Researcher: The target is a phage holin of the LLH family from Enterococcus, possibly just one domain of it. The site spans several helical stretches and a connecting loop, and the binder is an antibody Fv.

The target sequence is: MSKEIVKNEVVKVVAEMAKREVPNEVKKRTAVATINRFLNENKDLSLSDKEIDDLIEEVVSDGSE

The starting Fv is: VH: QVQLVQSGAEVKKPGSSVKVSCKASGYTFSSYAMHWVRQAPGQGLEWMGVILHGDFPLDYNQRFKGRVTITADESTSTAYMELSSLRSEDTAVYYCARQDYDLGALDYWGQGTLVTVSS VL: DIVMTQTPLSLSVTPGQPASISCRSSRSLYFESFGTLLHWYLQKPGQSPQLLIYKASDRYIGVPDRFSGSGSGTDFTLKISRVEAEDVGVYYCSQSYDTLHTFGQGTKLEIK

In silico complex, binder last:
Amino acid sequence: MSKEIVKNEVVKVVAEMAKREVPNEVKKRTAVATINRFLNENKDLSLSDKEIDDLIEEVVSDGSE
Amino acid sequence: QVQLVQSGAEVKKPGSSVKVSCKASGYTFSSYAMHWVRQAPGQGLEWMGVILHGDFPLDYNQRFKGRVTITADESTSTAYMELSSLRSEDTAVYYCARQDYDLGALDYWGQGTLVTVSS
Amino acid sequence: DIVMTQTPLSLSVTPGQPASISCRSSRSLYFESFGTLLHWYLQKPGQSPQLLIYKASDRYIGVPDRFSGSGSGTDFTLKISRVEAEDVGVYYCSQSYDTLHTFGQGTKLEIK
């Protein structure tokens, strides 16, 4: 439940970052801050920092498309 | 040397709009997010919004209910903040500030632009 | 929103004496890959804010070593070991944990 909903948001955020010509480190910080904002606004959803990092890395590495 | 130079002070009537500019120099403009923060007289700092790159605003403070538009022109390395439907409580000094990705903090600030809204 | 609460809101210090300012956040500001996303700014009279401390404890370039930051999780402290006249102004803690940055109310430091 929570992880699938958060993963969908991560996919959306990563896709938006992929459109921009900025360093990957900026993309990572921006994605993390955006997901943290989403979780603050949806308090019935929760993931640890590591789970968020792992989801972002999973989506980024799956972006070989 | 990093500099953020903002447009000059403005006096506005209620119901009008103001557009404040922030010209950046001394760094690669598109590699840093730009934030806007305001400060009403005698008050603390209030975050307004952030733009990462070009026409990509990342987020706005919802207390402004869509009255804030943040944009940037990469060809002139200039960020803009427009506040519409001005009210007397919008009287404040408006700052632009650059966010360094590694620090996470706002490491350079513009000099501030006083916007006075009076009837 | 992440609420940042500073204490005290005002502080009057004899030159050469220490000062301490507390900041509490409504949630942890730690993110494993970035560290603690708590920062301290000083706004001197008539000036823009300037960065003093980032990531809770790291001094920004050019900041004297009499300034130190500490804390983790939700409780943070800025200390000035020996207050000088140039240290007067308003100190703000701030978080960059999410996109909506928030600031403490500010602590006004005065020389008595």

How do they meet?

Modeller: I use H: and L: for the heavy and light chains and no prefix for the target, numbering each chain sequentially rather than by an antibody scheme. CDR-H2 lies against Glu16, Met17, Arg20, Val22, Val26 and Thr30, while CDR-H3 reaches Glu25, Val26 and Arg29. CDR-L1 extends from Lys28 and Arg29 to Ile52 and Asp53, and CDR-L3 runs along Ala33, Asn36 and Arg37. Every structure here, like every gain, loss or neutral result, is a computational estimate and not a measurement.

Researcher: Call the best design so far the parent sequence. What does the first step, H:Leu52→Arg, do to it?

Modeller: Predicted affinity falls sharply. The CDR-H2 leucine rests against Met17, Val22 and Val26, and a long, charged side chain probably suits that hydrophobic patch poorly. The variant has no reliable pose in which to check this, and the parent sequence stays.

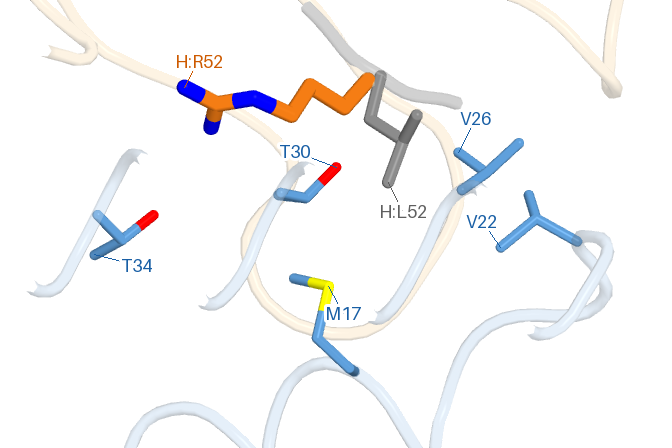
H:Leu52→Arg is laid onto the parent's pose, with the old side chain gray, the new one orange, and target Met17, Val22, Val26, Thr30 and Thr34 blue. Dashes in these pictures mark polar contacts in a single prediction; some don't hold up in repeat predictions, and the text doesn't count them.

Researcher: What about H:Phe56→Leu + H:Gly104→Arg + L:Phe31→Tyr?

Modeller: Computed binding goes far down, and the complex cannot be placed with confidence. In the parent, H:Phe56 contacts Glu16, Met17 and Arg20, H:Gly104 grazes Arg29, and L:Phe31 sits among Val32, Asp49, Ile52 and Asp53. The new arginine might repel Arg29, or the tyrosine hydroxyl might crowd its neighbours, but this step cannot separate the three mutations.

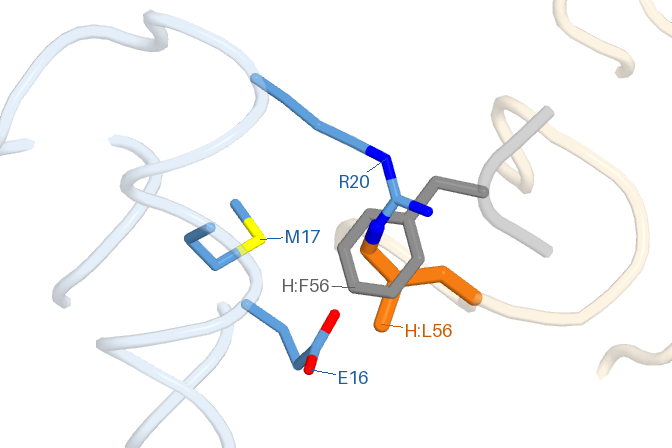
H:Phe56→Leu is shown with target Glu16, Met17 and Arg20.

Researcher: And H:Asp59→Asn?

Modeller: There is a large fall in predicted affinity, with no dependable pose. This CDR-H2 aspartate only brushes Arg37. Losing a negative charge near an arginine could matter, but so faint a contact does not explain the size of the effect.

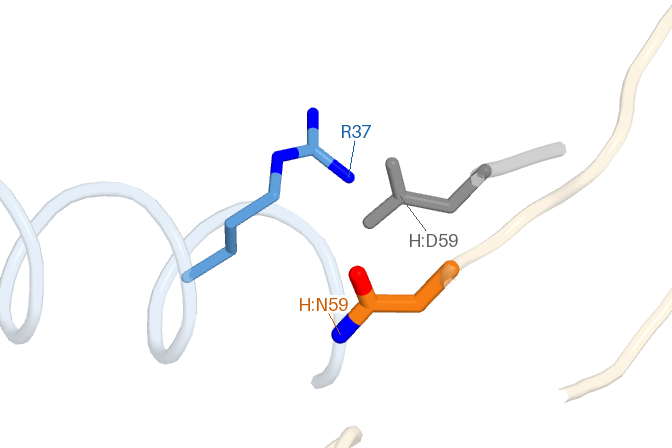
H:Asp59→Asn appears beside target Arg37.

Researcher: How does H:Asp102→Ser fare?

Modeller: Computed binding is about the same, so the aspartate stays. Either residue at this CDR-H3 position makes only glancing contact with Arg29, which suggests that the charge is not placed to contribute much.

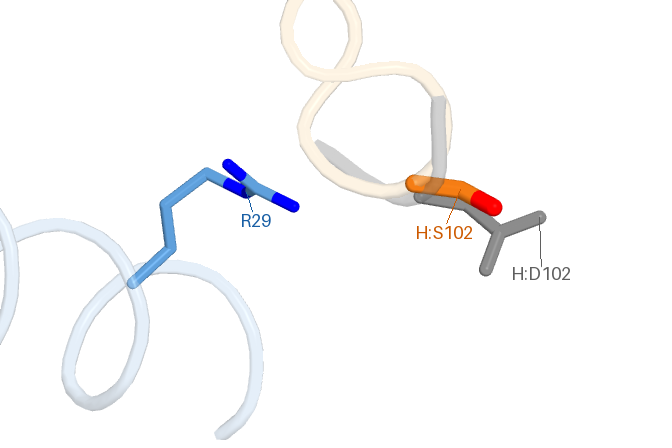
H:Asp102→Ser is drawn with target Arg29.

Researcher: What happens with H:Gly104→Leu?

Modeller: Predicted affinity holds roughly level, and the mutation is not kept. Leucine lies against Arg29, which the CDR-H3 glycine hardly reaches. H:Leu52 also picks up Thr30, H:Asp55 forms a salt bridge with Arg20, and the positive L:Lys55 is no longer close to Arg29. These changes look favorable yet bring no clear benefit, though the position evidently has room for a side chain.

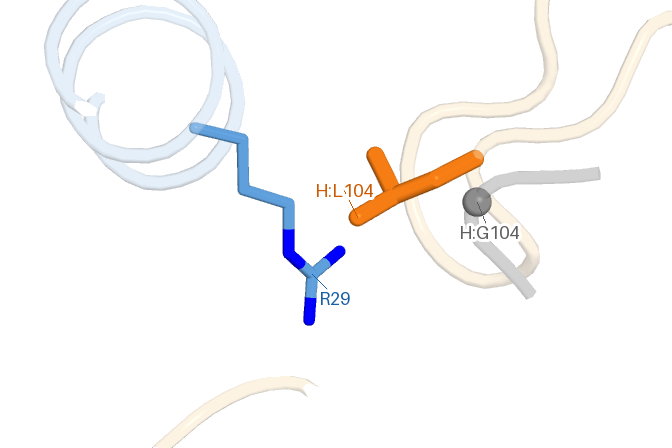
H:Gly104→Leu is shown next to target Arg29.

Researcher: And H:Leu58→Ala?

Modeller: Computed binding goes down steeply. The CDR-H2 leucine leans on Thr30, and alanine is probably too short to fill that space. No trustworthy pose emerges for the variant, so that remains an inference.

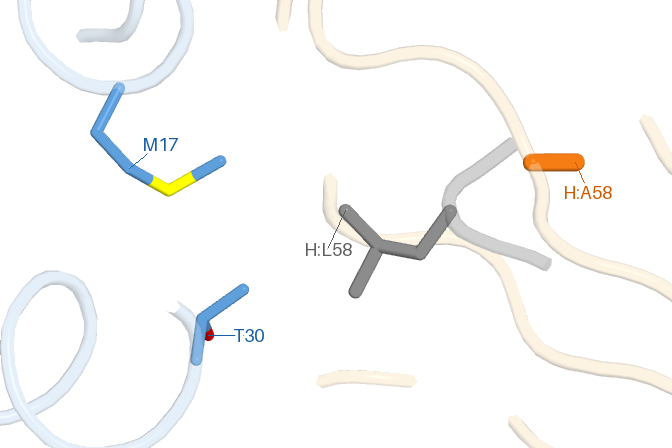
H:Leu58→Ala is laid onto the parent's pose, with target Met17 and Thr30.

Researcher: What does H:Gly104→Asp do?

Modeller: Predicted affinity rises, and this becomes the parent sequence. Where glycine only grazes Arg29, aspartate packs against it and forms a salt bridge. L:Ser96 gains a backbone hydrogen bond to Arg29 as H:Tyr101 loses one, and L:Lys55 is no longer near that arginine. Leucine also supplies packing and relieves the lysine contact, without benefit, so the negative charge is the likely difference.

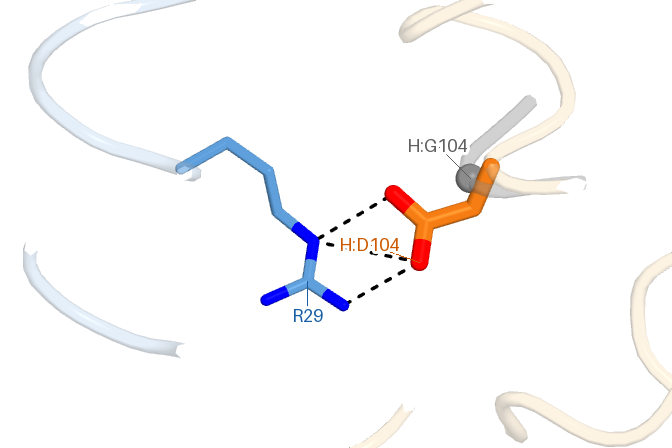
H:Gly104→Asp is shown next to target Arg29.

Researcher: What about H:Phe56→Leu alone, on this parent?

Modeller: Computed binding goes up, and the mutation is carried forward. Phenylalanine here touches Glu16 and Arg20, whereas leucine contacts Lys19 and Arg20 and makes a backbone hydrogen bond to Arg20. H:Leu52 adds its own backbone hydrogen bond to Arg20, plus packing against Arg20 and Thr30. The smaller side chain may let CDR-H2 settle closer to the target loop.

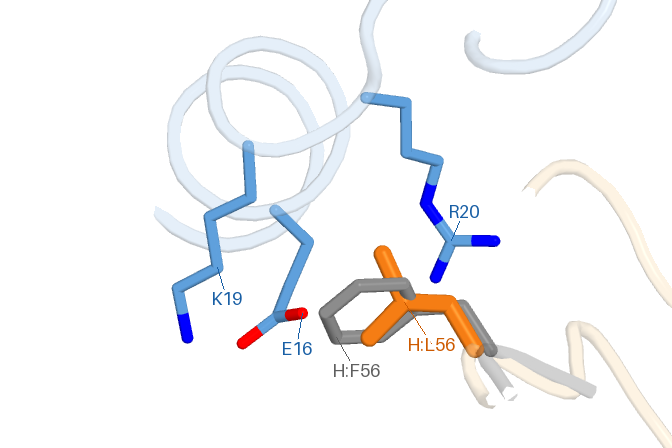
H:Phe56→Leu appears with target Glu16, Lys19 and Arg20.

Researcher: How about L:Thr99→Met?

Modeller: Predicted affinity falls. Methionine keeps the CDR-L3 threonine's contacts with Ala33 and Thr34 and adds a backbone-to-backbone hydrogen bond with Ala33, while L:Asp98 gains a hydrogen bond to Asn40. However, H:Leu52 and H:His53 lose packing against Arg20, and H:Leu56 loses Lys19. The longer side chain may shift the Fv at the expense of CDR-H2, and threonine stays.

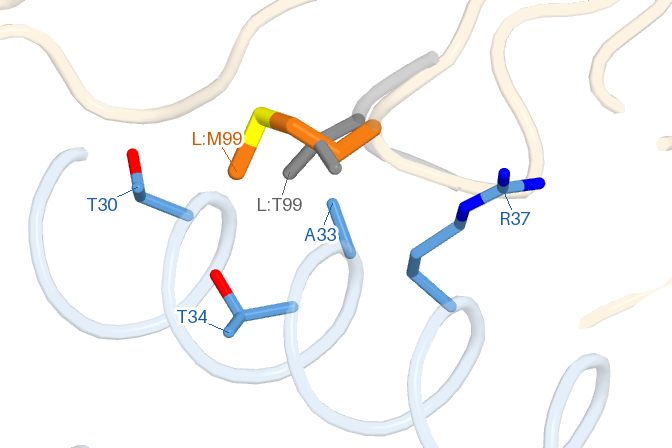
L:Thr99→Met is drawn with target Thr30, Ala33, Thr34 and Arg37.

Researcher: What if the step is the reversal H:Asp104→Gly?

Modeller: Computed binding goes down, so aspartate remains. The salt bridge and packing with Arg29 disappear, and glycine makes no consistent target contact. H:Leu52 also loses its hydrogen bond to Arg20, H:His53 loses Glu21, and H:Leu56 loses Lys19. The salt bridge may therefore help hold the neighbouring loop in place too.

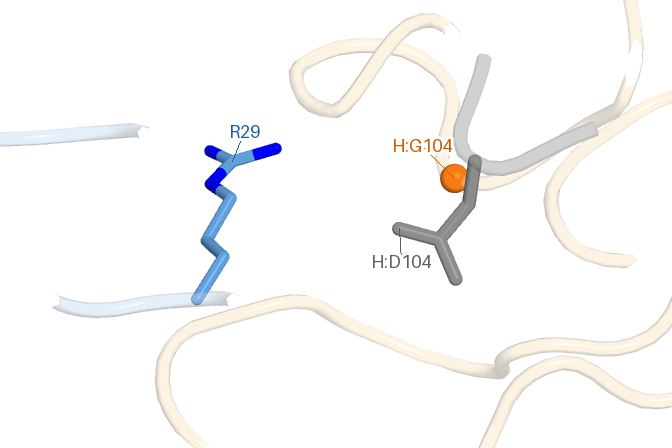
H:Asp104→Gly is shown with target Arg29.

Researcher: And H:Ser30→Pro + L:Phe34→Asn + L:Leu100→Ala?

Modeller: Together they make predicted affinity rise, and all three enter the parent sequence. In CDR-H1, proline just skims Val22, as serine does. In CDR-L1, asparagine gives up phenylalanine's contact with Val32 but stays against Arg29 and hydrogen-bonds to it, a natural pairing for an amide and an arginine. In CDR-L3, alanine still touches Arg37, as leucine does.

Elsewhere, H:Asp59 gains a salt bridge with Arg37 and L:Glu32 meets Asp49, while H:Leu52 loses packing against Arg20, and H:Leu56 against Lys19 and Arg20. Better polar pairing with Arg29 and Arg37 is a plausible cause, but no single mutation can take the credit.

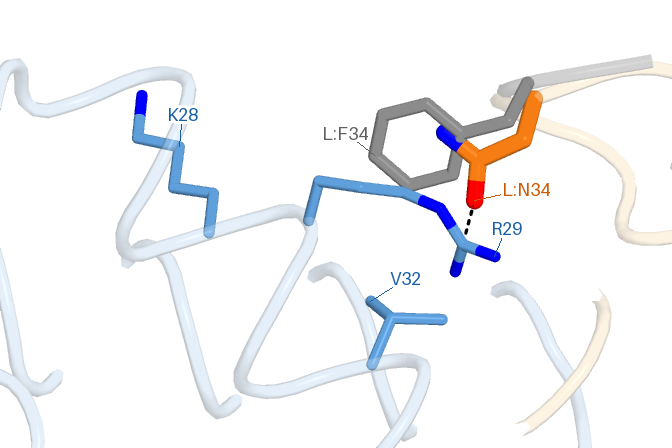
L:Phe34→Asn appears with target Lys28, Arg29 and Val32.

Researcher: What does L:Tyr97→Val give?

Modeller: It gives a steep fall in predicted affinity. Valine retains this CDR-L3 position's packing and backbone hydrogen bond with Asn36, and H:Leu56 regains Arg20. The losses are in CDR-L1, where L:Phe31 leaves Ile52 and Asp53, and L:Glu32 leaves Asp49. The aromatic ring may support that loop in a way that a short, branched side chain cannot.

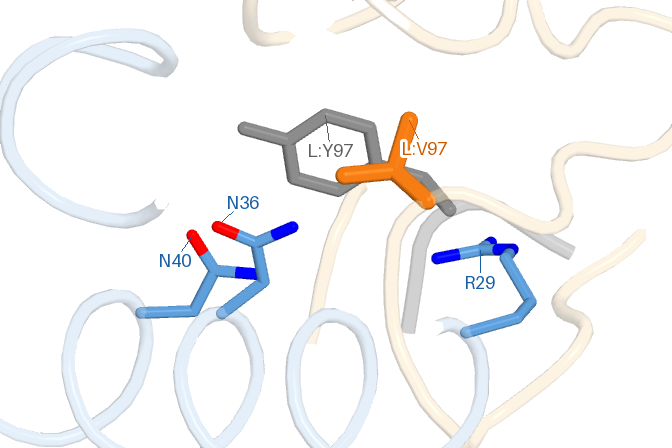
L:Tyr97→Val is shown with target Arg29, Asn36 and Asn40.

Researcher: And H:Leu58→Glu?

Modeller: Computed binding goes down by a large margin. Glutamate loses leucine's contact with Thr30 and finds no lasting replacement. H:Leu52 comes off Val22 and Val26, and H:His53 off Glu21, although H:Leu56 gains Met17 and H:Tyr60 makes a backbone hydrogen bond to Arg37. Taken with the alanine result, this suggests that the position needs both bulk and hydrophobic character.

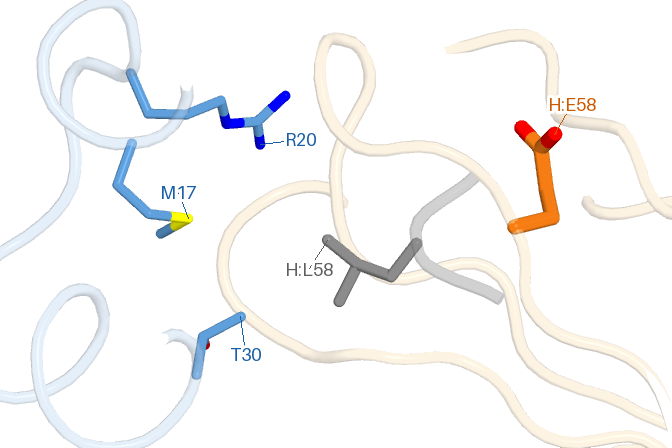
H:Leu58→Glu is drawn with target Met17, Arg20 and Thr30.

Researcher: How does L:Ser96→Gln turn out?

Modeller: Predicted affinity falls a long way. The backbone hydrogen bond from this CDR-L3 position to Arg29 survives, but L:Asn34 loses its hydrogen bond to Arg29 and L:Ala100 loses Arg37. Glutamine may be too large for the arrangement around Arg29.

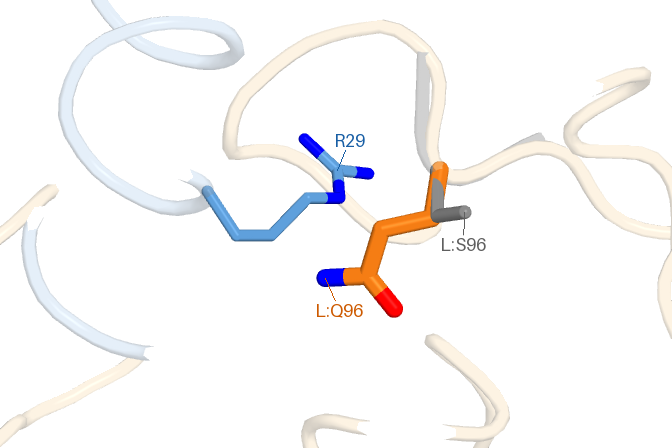
L:Ser96→Gln appears beside target Arg29.

Researcher: What about L:Leu37→Trp?

Modeller: Computed binding goes down, leaving the parent sequence as it is. The CDR-L1 leucine scarcely reaches Arg29, while tryptophan presses against it. Meanwhile L:Asn34 loses both its hydrogen bond and its packing with Arg29, and L:Phe31 loses Asn36. The large ring seems to displace a more useful partner.

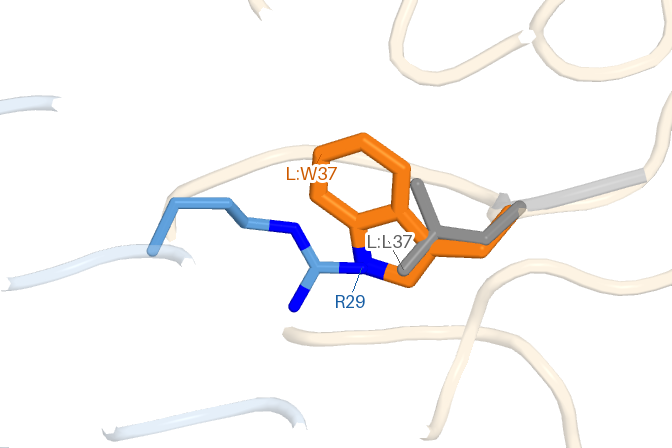
L:Leu37→Trp is shown with target Arg29.

Researcher: And H:Leu56→Phe + L:Asn34→Phe + L:Ala100→Leu?

Modeller: With these starting residues restored, predicted affinity falls. H:Phe56 rests on Arg20, which leucine now only brushes. L:Phe34 recovers Val32 but cannot keep the hydrogen bond to Arg29, and L:Leu100 touches Arg37 as alanine does. Arg37 trades its salt bridge with H:Asp59 for one with L:Asp98, and H:Tyr101 loses a hydrogen bond to Thr30. The added bulk apparently does not repay the lost polar contacts, though the individual effects are unresolved.

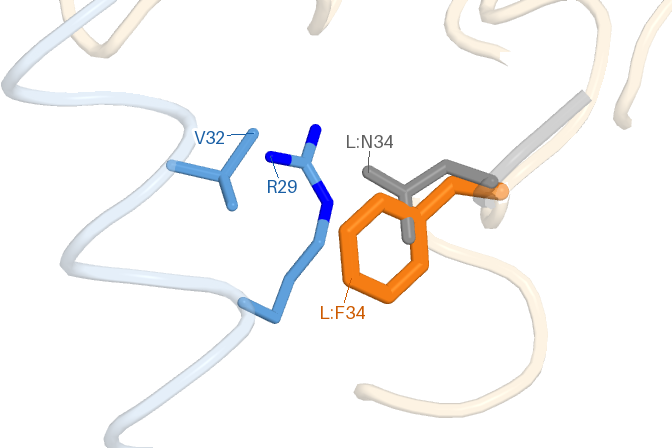
L:Asn34→Phe is drawn with target Arg29 and Val32.

Researcher: What does L:Tyr97→Phe do?

Modeller: Computed binding is essentially unchanged, and tyrosine stays. Phenylalanine preserves the packing and backbone hydrogen bond with Asn36, while H:Leu52 and H:Leu56 regain packing against Arg20. Set beside the valine result, this suggests that the ring matters and the hydroxyl is dispensable.

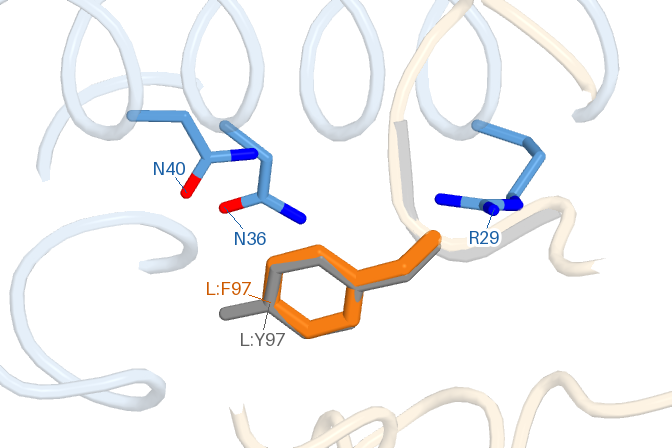
L:Tyr97→Phe is shown with target Arg29, Asn36 and Asn40.

Researcher: Which design comes out best overall?

Modeller: It is the one carrying H:Ser30→Pro + H:Phe56→Leu + H:Gly104→Asp + L:Phe34→Asn + L:Leu100→Ala. Its predicted affinity is far above that of the start, and its interface is modelled with confidence.

Its sequence is: VH: QVQLVQSGAEVKKPGSSVKVSCKASGYTFPSYAMHWVRQAPGQGLEWMGVILHGDLPLDYNQRFKGRVTITADESTSTAYMELSSLRSEDTAVYYCARQDYDLDALDYWGQGTLVTVSS VL: DIVMTQTPLSLSVTPGQPASISCRSSRSLYFESNGTLLHWYLQKPGQSPQLLIYKASDRYIGVPDRFSGSGSGTDFTLKISRVEAEDVGVYYCSQSYDTAHTFGQGTKLEIK

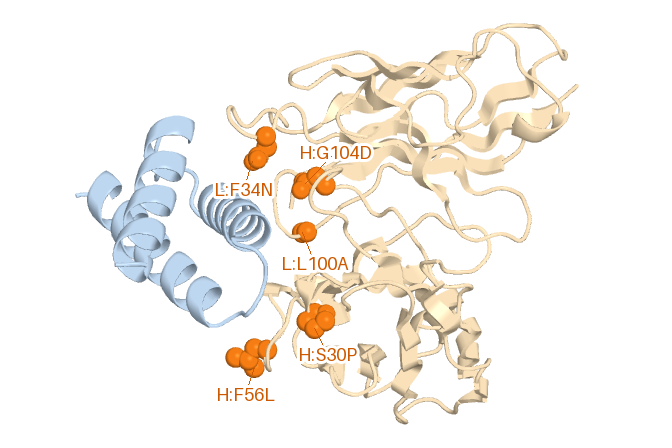
The whole final complex has the target in pale blue and the binder in pale orange, with side chains that differ from the start as orange spheres.

Researcher: So what does this target want from a binder?

Modeller: The predictions favor well-placed polar partners around Arg29. The clearest case is the acidic H:Asp104, supported by both its introduction and its reversal. It is joined by a small residue at L:Ser96 and by L:Asn34, whose benefit is seen only in combination. Arg37 pairs with H:Asp59 and L:Asp1, and at the former an acid is favored over its amide.

They also favor leucine-like side chains at H:Leu52 and H:Leu58, over the surface formed by Val22, Val26 and Thr30, and an aromatic ring at L:Tyr97 beside Asn36. That ring may help keep L:Phe31 against Ile52 and Asp53. Near Arg20, H:Leu56 does better than phenylalanine when H:Asp104 is present.

They disfavor charge in place of H:Leu52 or H:Leu58, small replacements for H:Leu58 or L:Tyr97, and larger side chains at L:Leu37, L:Ser96 or L:Thr99. Several of those mutations keep or add local contacts while others are lost in neighbouring loops, so the predictions favor side chains that fit their own spot and leave the surrounding loops seated.